# Minibinder design against a Micrococcales aminomethyltransferase beta-barrel protein

The starting design was a 65-residue helical minibinder that laid its second helix across strands and loops of the target, an aminomethyltransferase beta-barrel domain-containing protein from Micrococcales. All complexes here were modeled, and all binding outcomes are predictions rather than measurements.

Target sequence: MGTDTKTNTVTIGTAELLGVNVIVGDHARWCGPAPEGEVDVLAQVRAHGEQYRAKAWAQGEDLHVHLSESIRGVAPGQSVVLYDDTRVIGSATISSTDRIKRKRPCPQGRRPFRTSR

Starting design: SYMVGMWRLDIKPLKNMTVNEQLVMLGVIEHEIKRYLKRHDDEDAKRVLRTVRRLRRMVQRIKNQ

Co-folded model of the target and the binder:
Amino acid sequence: MGTDTKTNTVTIGTAELLGVNVIVGDHARWCGPAPEGEVDVLAQVRAHGEQYRAKAWAQGEDLHVHLSESIRGVAPGQSVVLYDDTRVIGSATISSTDRIKRKRPCPQGRRPFRTSR
Amino acid sequence: SYMVGMWRLDIKPLKNMTVNEQLVMLGVIEHEIKRYLKRHDDEDAKRVLRTVRRLRRMVQRIKNQ
Repeated sequence: MGTDTKTNTVTIGTAELLGVNVIVGDHARWCGPAPEGEVDVLAQVRAHGEQYRAKAWAQGEDLHVHLSESIRGVAPGQSVVLYDDTRVIGSATISSTDRIKRKRPCPQGRRPFRTSR
Repeated sequence: SYMVGMWRLDIKPLKNMTVNEQLVMLGVIEHEIKRYLKRHDDEDAKRVLRTVRRLRRMVQRIKNQ
């Protein structure tokens, strides 16, 4: 269960740490044209944070980032920065976060994400 | 000016960026410092913010040429 309220960091009964794997940002800024469709990126929270693999897409002034793993230390008001390899491609101000289960299960086995490039 | 970390921004990575990348990253850095200053009275952070704003204006002028 994930929410955007002050209760969205519920820590009940496990050794596993809670985190987020969905980031929505606003005021997106792009170094070139905004990407068309879904792109594979490295996402970084803050100007000097670690980079994590993600899929991202623009929606008007909003940016959607779906991380390949859950990360901690993410809060609304922080910045998310997107990279293509070593090049900055854009940024946004984090407006909400979420923790969700995998959205694309593979009933007959794993489905590759290579075609989303 | 020389800067490292939050109050001392390391400008070496910025020198390897295009003008558009520099503007995005300086905007992110300015936002982070302003967010910090809402909660803290820190003269070093205020000086860094002024330097970042000056750099943003300089880079914007370069872009506009």

Early in that helix, binder N20 hydrogen-bonded to the backbone of target C31, and E21 lay against target C31, R87 and V88. In the middle, binder V24, M25 and V28 covered a largely nonpolar patch made of target C31, A47, S79, V81 and V88. Farther along, binder H31 and E32 hydrogen-bonded to the backbone of target G77 and A47, respectively, while E32 also met target R46 and R35 rested on target G77.

Each trial added mutations to the running best, initially this design, and was compared with it.

## Trial 1

L9E + G27D + I29F outperformed the starting design in silico. On helix 2, binder D27 formed a salt bridge with target R29, where glycine had offered no side chain. F29 settled against target A47, which isoleucine had only grazed, while binder M25 lost its contact there. E9 on helix 1, like the leucine before it, had no stable partner, but its neighbor D10 gained packing and a hydrogen bond with target H48. The charge pairing and added coverage plausibly helped, though no mutation was isolated. All three were carried forward.

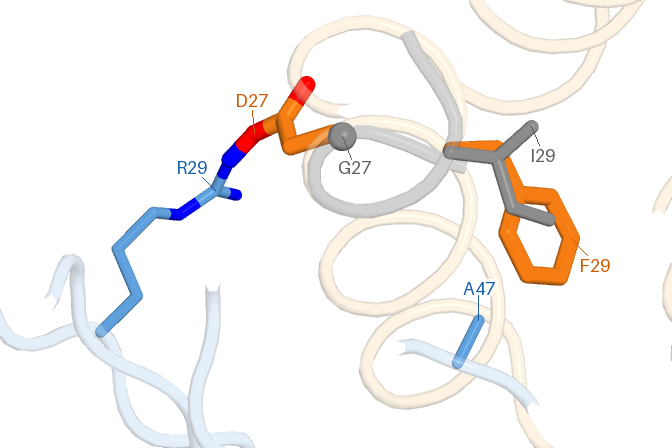
I29F and G27D with target R29 and A47; in close-ups, old side chains are gray, new ones orange and target residues blue. Dashes in these pictures mark polar contacts in a single prediction; the description keeps to bonds found in a majority of the models.

## Trial 2

M25A + D27Q + F29V was predicted to destabilize the complex severely, and the binder could no longer be placed reliably. On helix 2, M25 had covered target V81 and V88, F29 had covered target A47, and D27 had paired with target R29. Shrinking both hydrophobic residues while removing the charge probably left too little to hold the helix.

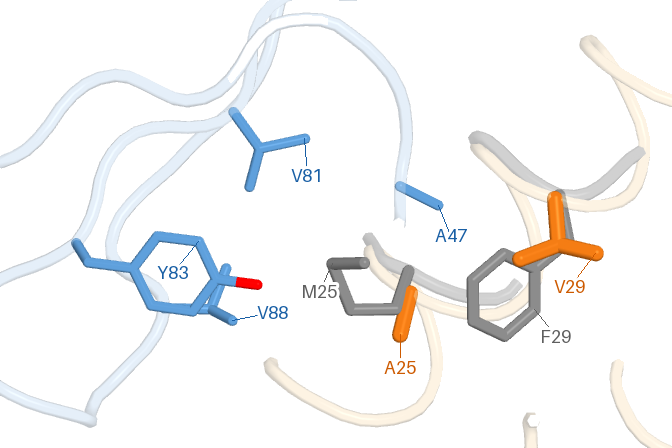
M25A and F29V, overlaid on the earlier pose, with target A47, V81, Y83 and V88.

## Trial 3

M6N + E21V + M25L was far inferior by the score, with no dependable binding mode. Binder M6 on helix 1 had touched target H48, E21 had lain against target C31, R87 and V88, and M25 had reached target V81 and V88. Each replacement was shorter and may have failed to span the gap. Valine also lacked the negative charge that suits a neighboring arginine.

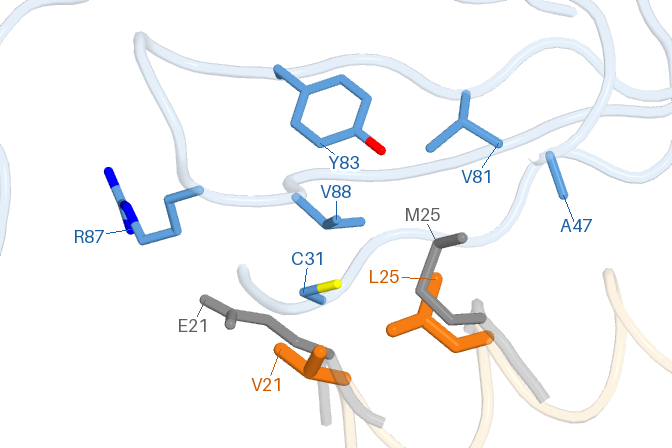
E21V and M25L with target C31, V81, R87 and V88.

## Trial 4

E21W + V24H underperformed by a wide margin in silico. The model found no convincing pose. Binder V24 had fitted against target C31, V88 and G90, a spot that a larger, polar histidine might crowd. One helical turn away, tryptophan replaced the flexible acid beside target R87 with a bulky ring.

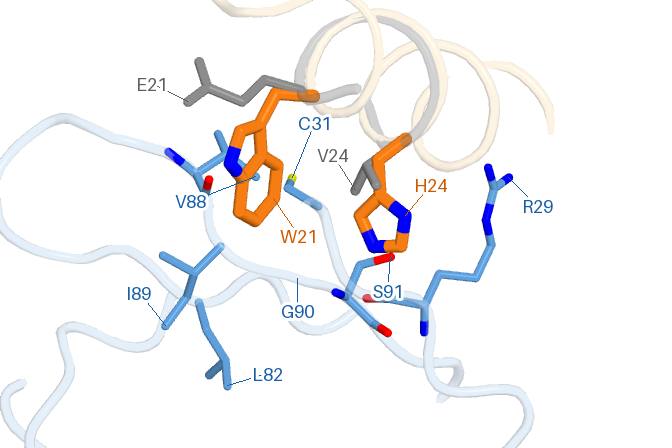
E21W and V24H, overlaid on the earlier pose, with target C31, V88 and G90.

## Trial 5

With E21L + V28Y + E32S, the complex was predicted to be much less stable, and its arrangement became uncertain. Binder V28 had sat mid-interface on target A47, S79 and V81, where tyrosine may not fit. Serine was probably too short to reproduce E32's contacts with target R46 and A47, and leucine removed the acid near target R87.

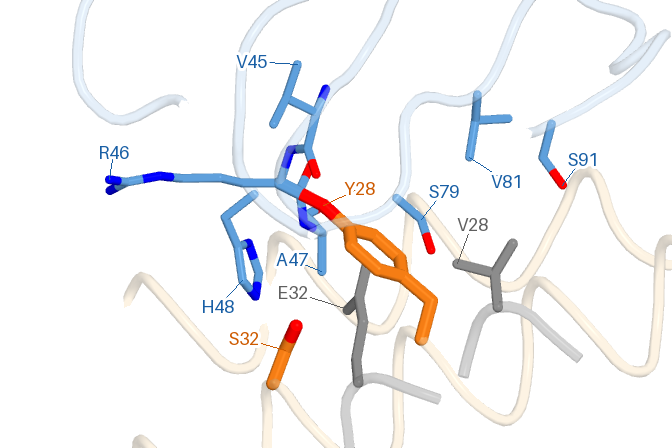
V28Y and E32S with target R46, A47, S79 and V81.

## Trial 6

E21R + E32K fell far below the running best in silico and yielded no trustworthy pose. Both binder glutamates had lain beside arginines, E21 by target R87 and E32 by target R46. The replacements were still long and flexible but positively charged, making repulsion a likely explanation.

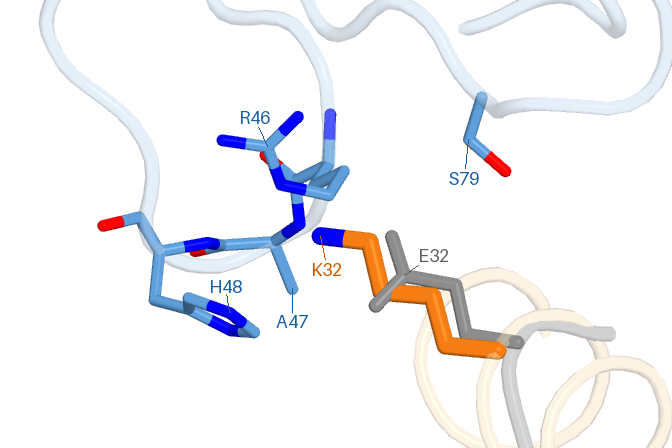
E32K, overlaid on the earlier pose, with target R46 and A47.

## Trial 7

Q22R + R56K was superior by the score. Neither position 22 on helix 2 nor position 56 on helix 3 engaged the target consistently, before or after, so the contacts did not explain the gain. An effect on the binder's own fold or overall charge was possible. Both mutations joined the running best.

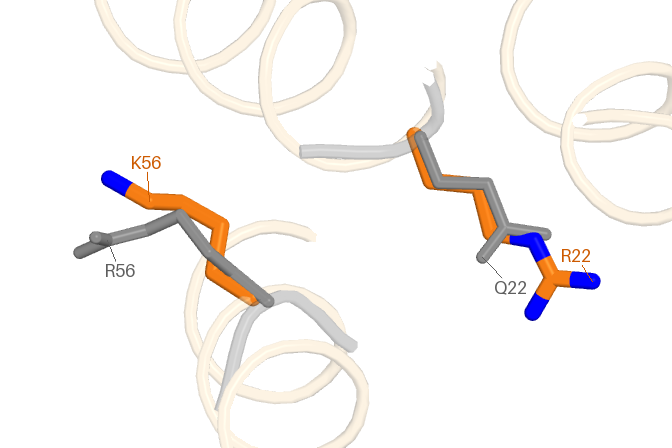
Q22R and R56K, with no target residue near enough to draw.

## Trial 8

L23Y + R35M was predicted to destabilize the complex. In the running best, binder R35 rested on target G77 and hydrogen-bonded to the backbone of target P76. Methionine, whose side chain cannot donate such a bond, kept neither contact. Position 23 had no lasting contact as leucine or tyrosine, so R35M seemed the likelier cause.

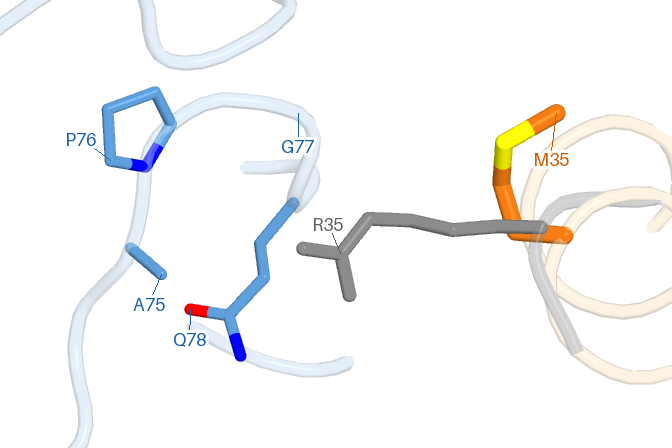
R35M with target A75, P76, G77 and Q78.

## Trial 9

E21K + L23F + V28K proved greatly inferior by the score, leaving the binder's position unresolved. In the running best, binder E21 formed a salt bridge with target R87, which lysine would be expected to repel. K28 put a long, charged side chain where valine had fitted against target S79 and V81, a potentially costly burial. L23 had not been a contact residue.

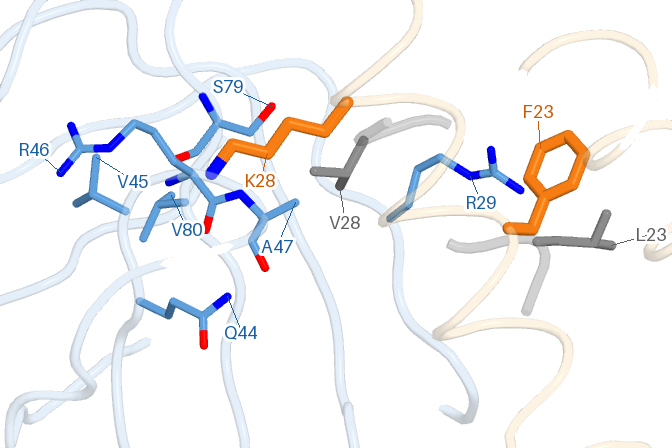
V28K and L23F, overlaid on the earlier pose, with target R29, A47 and S79.

## Trial 10

D10E + V24A + R35K was predicted to be strongly destabilizing, and no reliable complex emerged. These mutations looked conservative, but each altered a contact. Glutamate lengthened the residue bonded to target H48, alanine trimmed the one lying on target C31 and G90, and lysine removed the guanidinium group near the backbone of target P76. Several small mismatches may have added up.

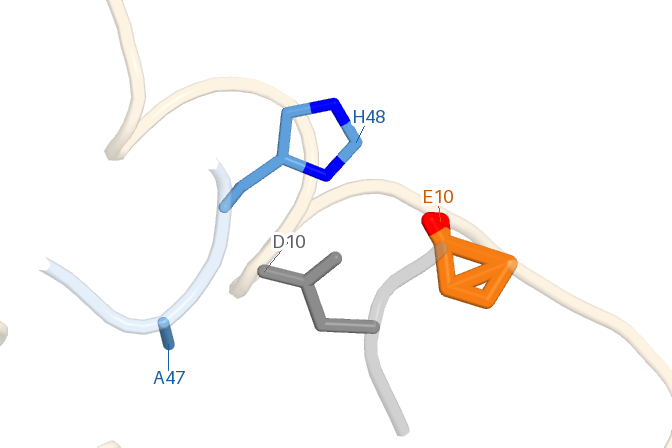
D10E, overlaid on the earlier pose, with target A47 and H48.

## Trial 11

E21W + L23P + E32F underperformed heavily in silico, without a credible pose. Aromatic rings replaced the binder acids that had paired with target R87 and bonded to the backbone of target A47. Although position 23 had no steady partner, proline there could also have distorted the main binding helix.

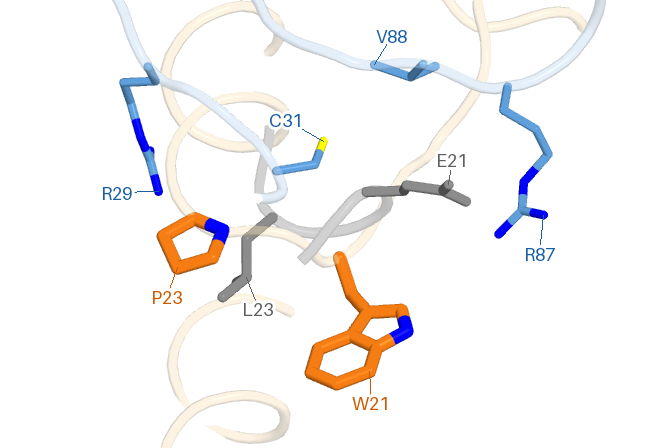
E21W and L23P, overlaid on the earlier pose, with target R29, C31, R87 and V88.

## Trial 12

W7Y + D10E was far inferior by the score. Both mutations lay on helix 1. Binder E10 still touched target H48 but lost the hydrogen bond that aspartate had made. Y7 only brushed target A47 and H48, where tryptophan had had no regular contact. The longer acid may have been poorly aligned, though losing tryptophan could also have disturbed the binder's own packing.

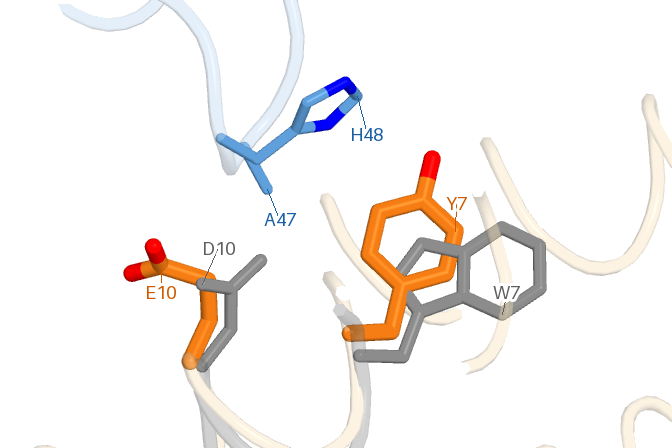
D10E and W7Y with target A47 and H48.

## Trial 13

Y2N + N20D performed about the same as the running best in silico and was not kept. Binder D20 stayed against target C31 but lost the backbone hydrogen bond, consistent with aspartate lacking asparagine's amide donor. Position 2 on helix 1 had no steady contact either way. The bond appeared to be dispensable.

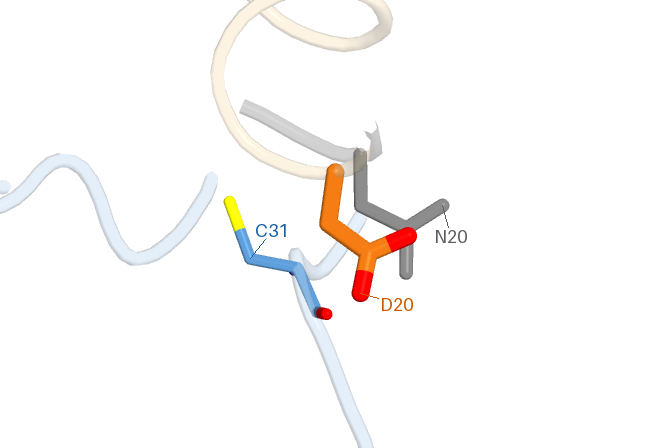
N20D with target C31.

## Trial 14

For E21W + L23F, the prediction was a sharp loss of stability, with no well-defined binding mode. Only binder E21 had been in steady contact, through target C31, V88 and the salt bridge to R87. That made E21W the likelier cause, although an effect of F23 could not be excluded.

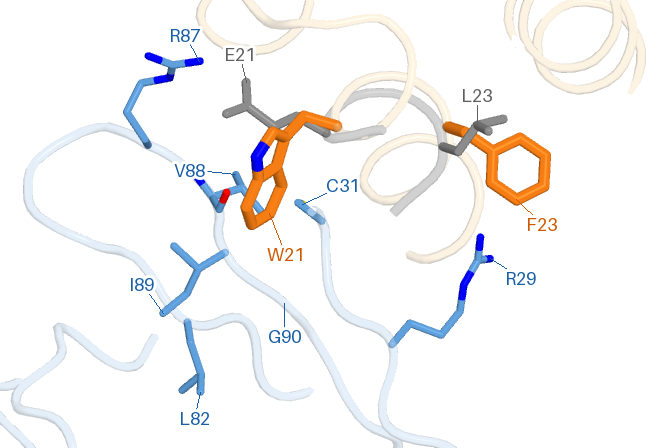
E21W and L23F, overlaid on the earlier pose, with target C31, R87 and V88.

## Trial 15

N20D + Q60E was roughly level by the score, so the running best stood. Binder D20 again touched target C31 without the hydrogen bond, and E21 gained packing against target R87. Position 60 on helix 3 remained unengaged. This reinforced the inference that position 20 could do without its amide.

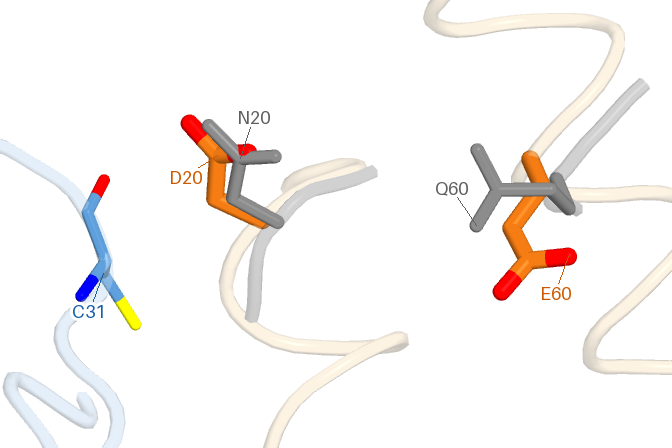
N20D and Q60E with target C31.

## Trial 16

M17Q + E21H + V28A substantially underperformed in silico, and the pose was uncertain. Binder M17, in a loop, had only skimmed target V88. The larger losses were probably the charge that paired E21 with target R87 and the branched side chain with which V28 covered target S79 and V81.

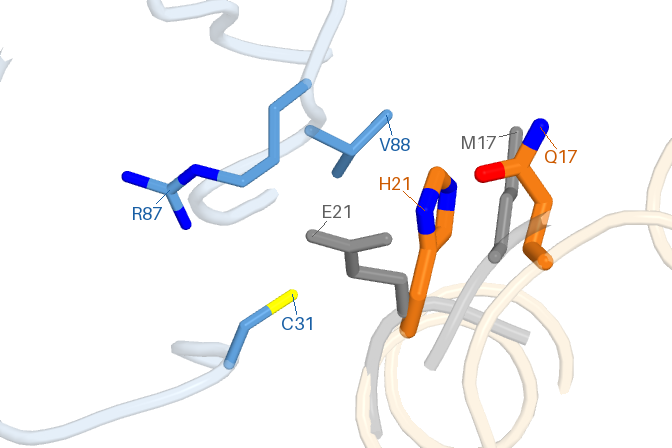
E21H and M17Q with target C31, R87 and V88.

## Trial 17

M6Q + E21R was predicted to destabilize the complex greatly. No placement of the binder was convincing. Arginine put a positive charge where E21 had paired with target R87, and glutamine made the residue lying on target H48 more polar. The charge reversal was a plausible cause, but the two effects were not separated.

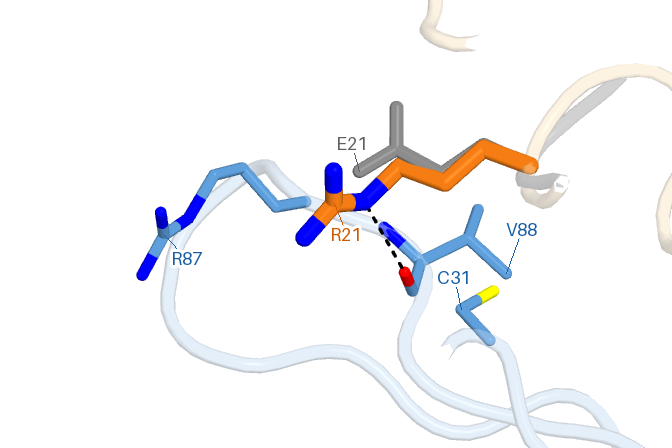
E21R with target C31, R87 and V88.

## Trial 18

By the score, H31T + E32Y was much inferior, and the model settled on no reliable pose. Binder H31 and E32 had hydrogen-bonded to the backbone of target G77 and A47, respectively. Threonine may have been too short and tyrosine too bulky to preserve those bonds, even though both carry a hydroxyl.

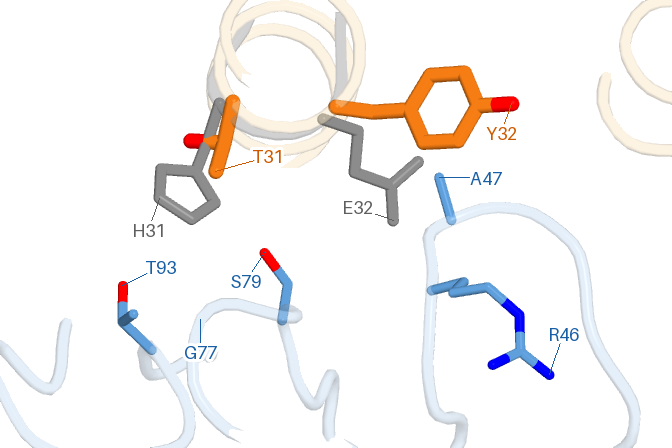
E32Y and H31T, overlaid on the earlier pose, with target R46, A47 and G77.

## Trial 19

V24H + H31Y trailed the running best by a large margin in silico, with no secure pose. Histidine may have crowded the space that binder V24 filled over target C31 and G90. Tyrosine kept a ring at position 31 but moved its polar group farther out, probably disrupting the bond to target G77.

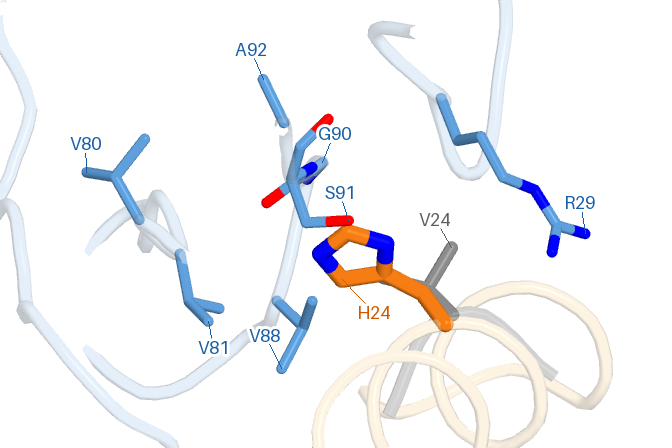
V24H, overlaid on the earlier pose, with target V88, G90 and S91.

## The final design

The overall best came from trial 7 and carried L9E + Q22R + G27D + I29F + R56K. It far outperformed the starting design in silico, and its interface was modeled with confidence.

Final design: SYMVGMWREDIKPLKNMTVNERLVMLDVFEHEIKRYLKRHDDEDAKRVLRTVRRLKRMVQRIKNQ

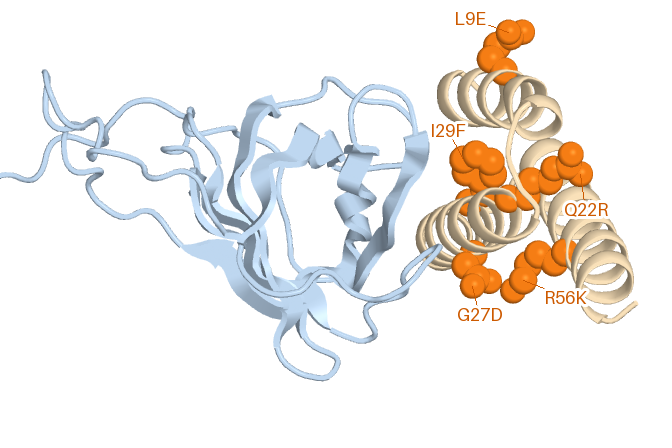
The whole final complex, with the target pale blue, the binder pale orange and side chains that differ from the start as orange spheres.

## What the target wants from a binder

The predictions favored a helix with a fitted hydrophobic center and polar anchors around it. Because mutations always came in groups, the preferences at individual positions remain inferences.

In the center, they favored compact valines at binder positions 24 and 28, over target C31/G90 and S79/V81, with M25 reaching target V81 and V88 and F29 covering target A47. Around it, they favored acids facing target arginines: E21 at R87, D27 at R29 and E32 beside R46. Binder H31, E32 and R35 supplied hydrogen bonds to the target backbone, while M6 and the short acid D10 let helix 1 engage target H48. Position 20 accepted either asparagine or aspartate.

The predictions argued against replacing E21 or E32, especially with positive or bulky residues, and against enlarging or shrinking the central valines. Shortening M25, replacing H31 or R35, and even lengthening D10 to glutamate also appeared only in variants with poorer predicted binding.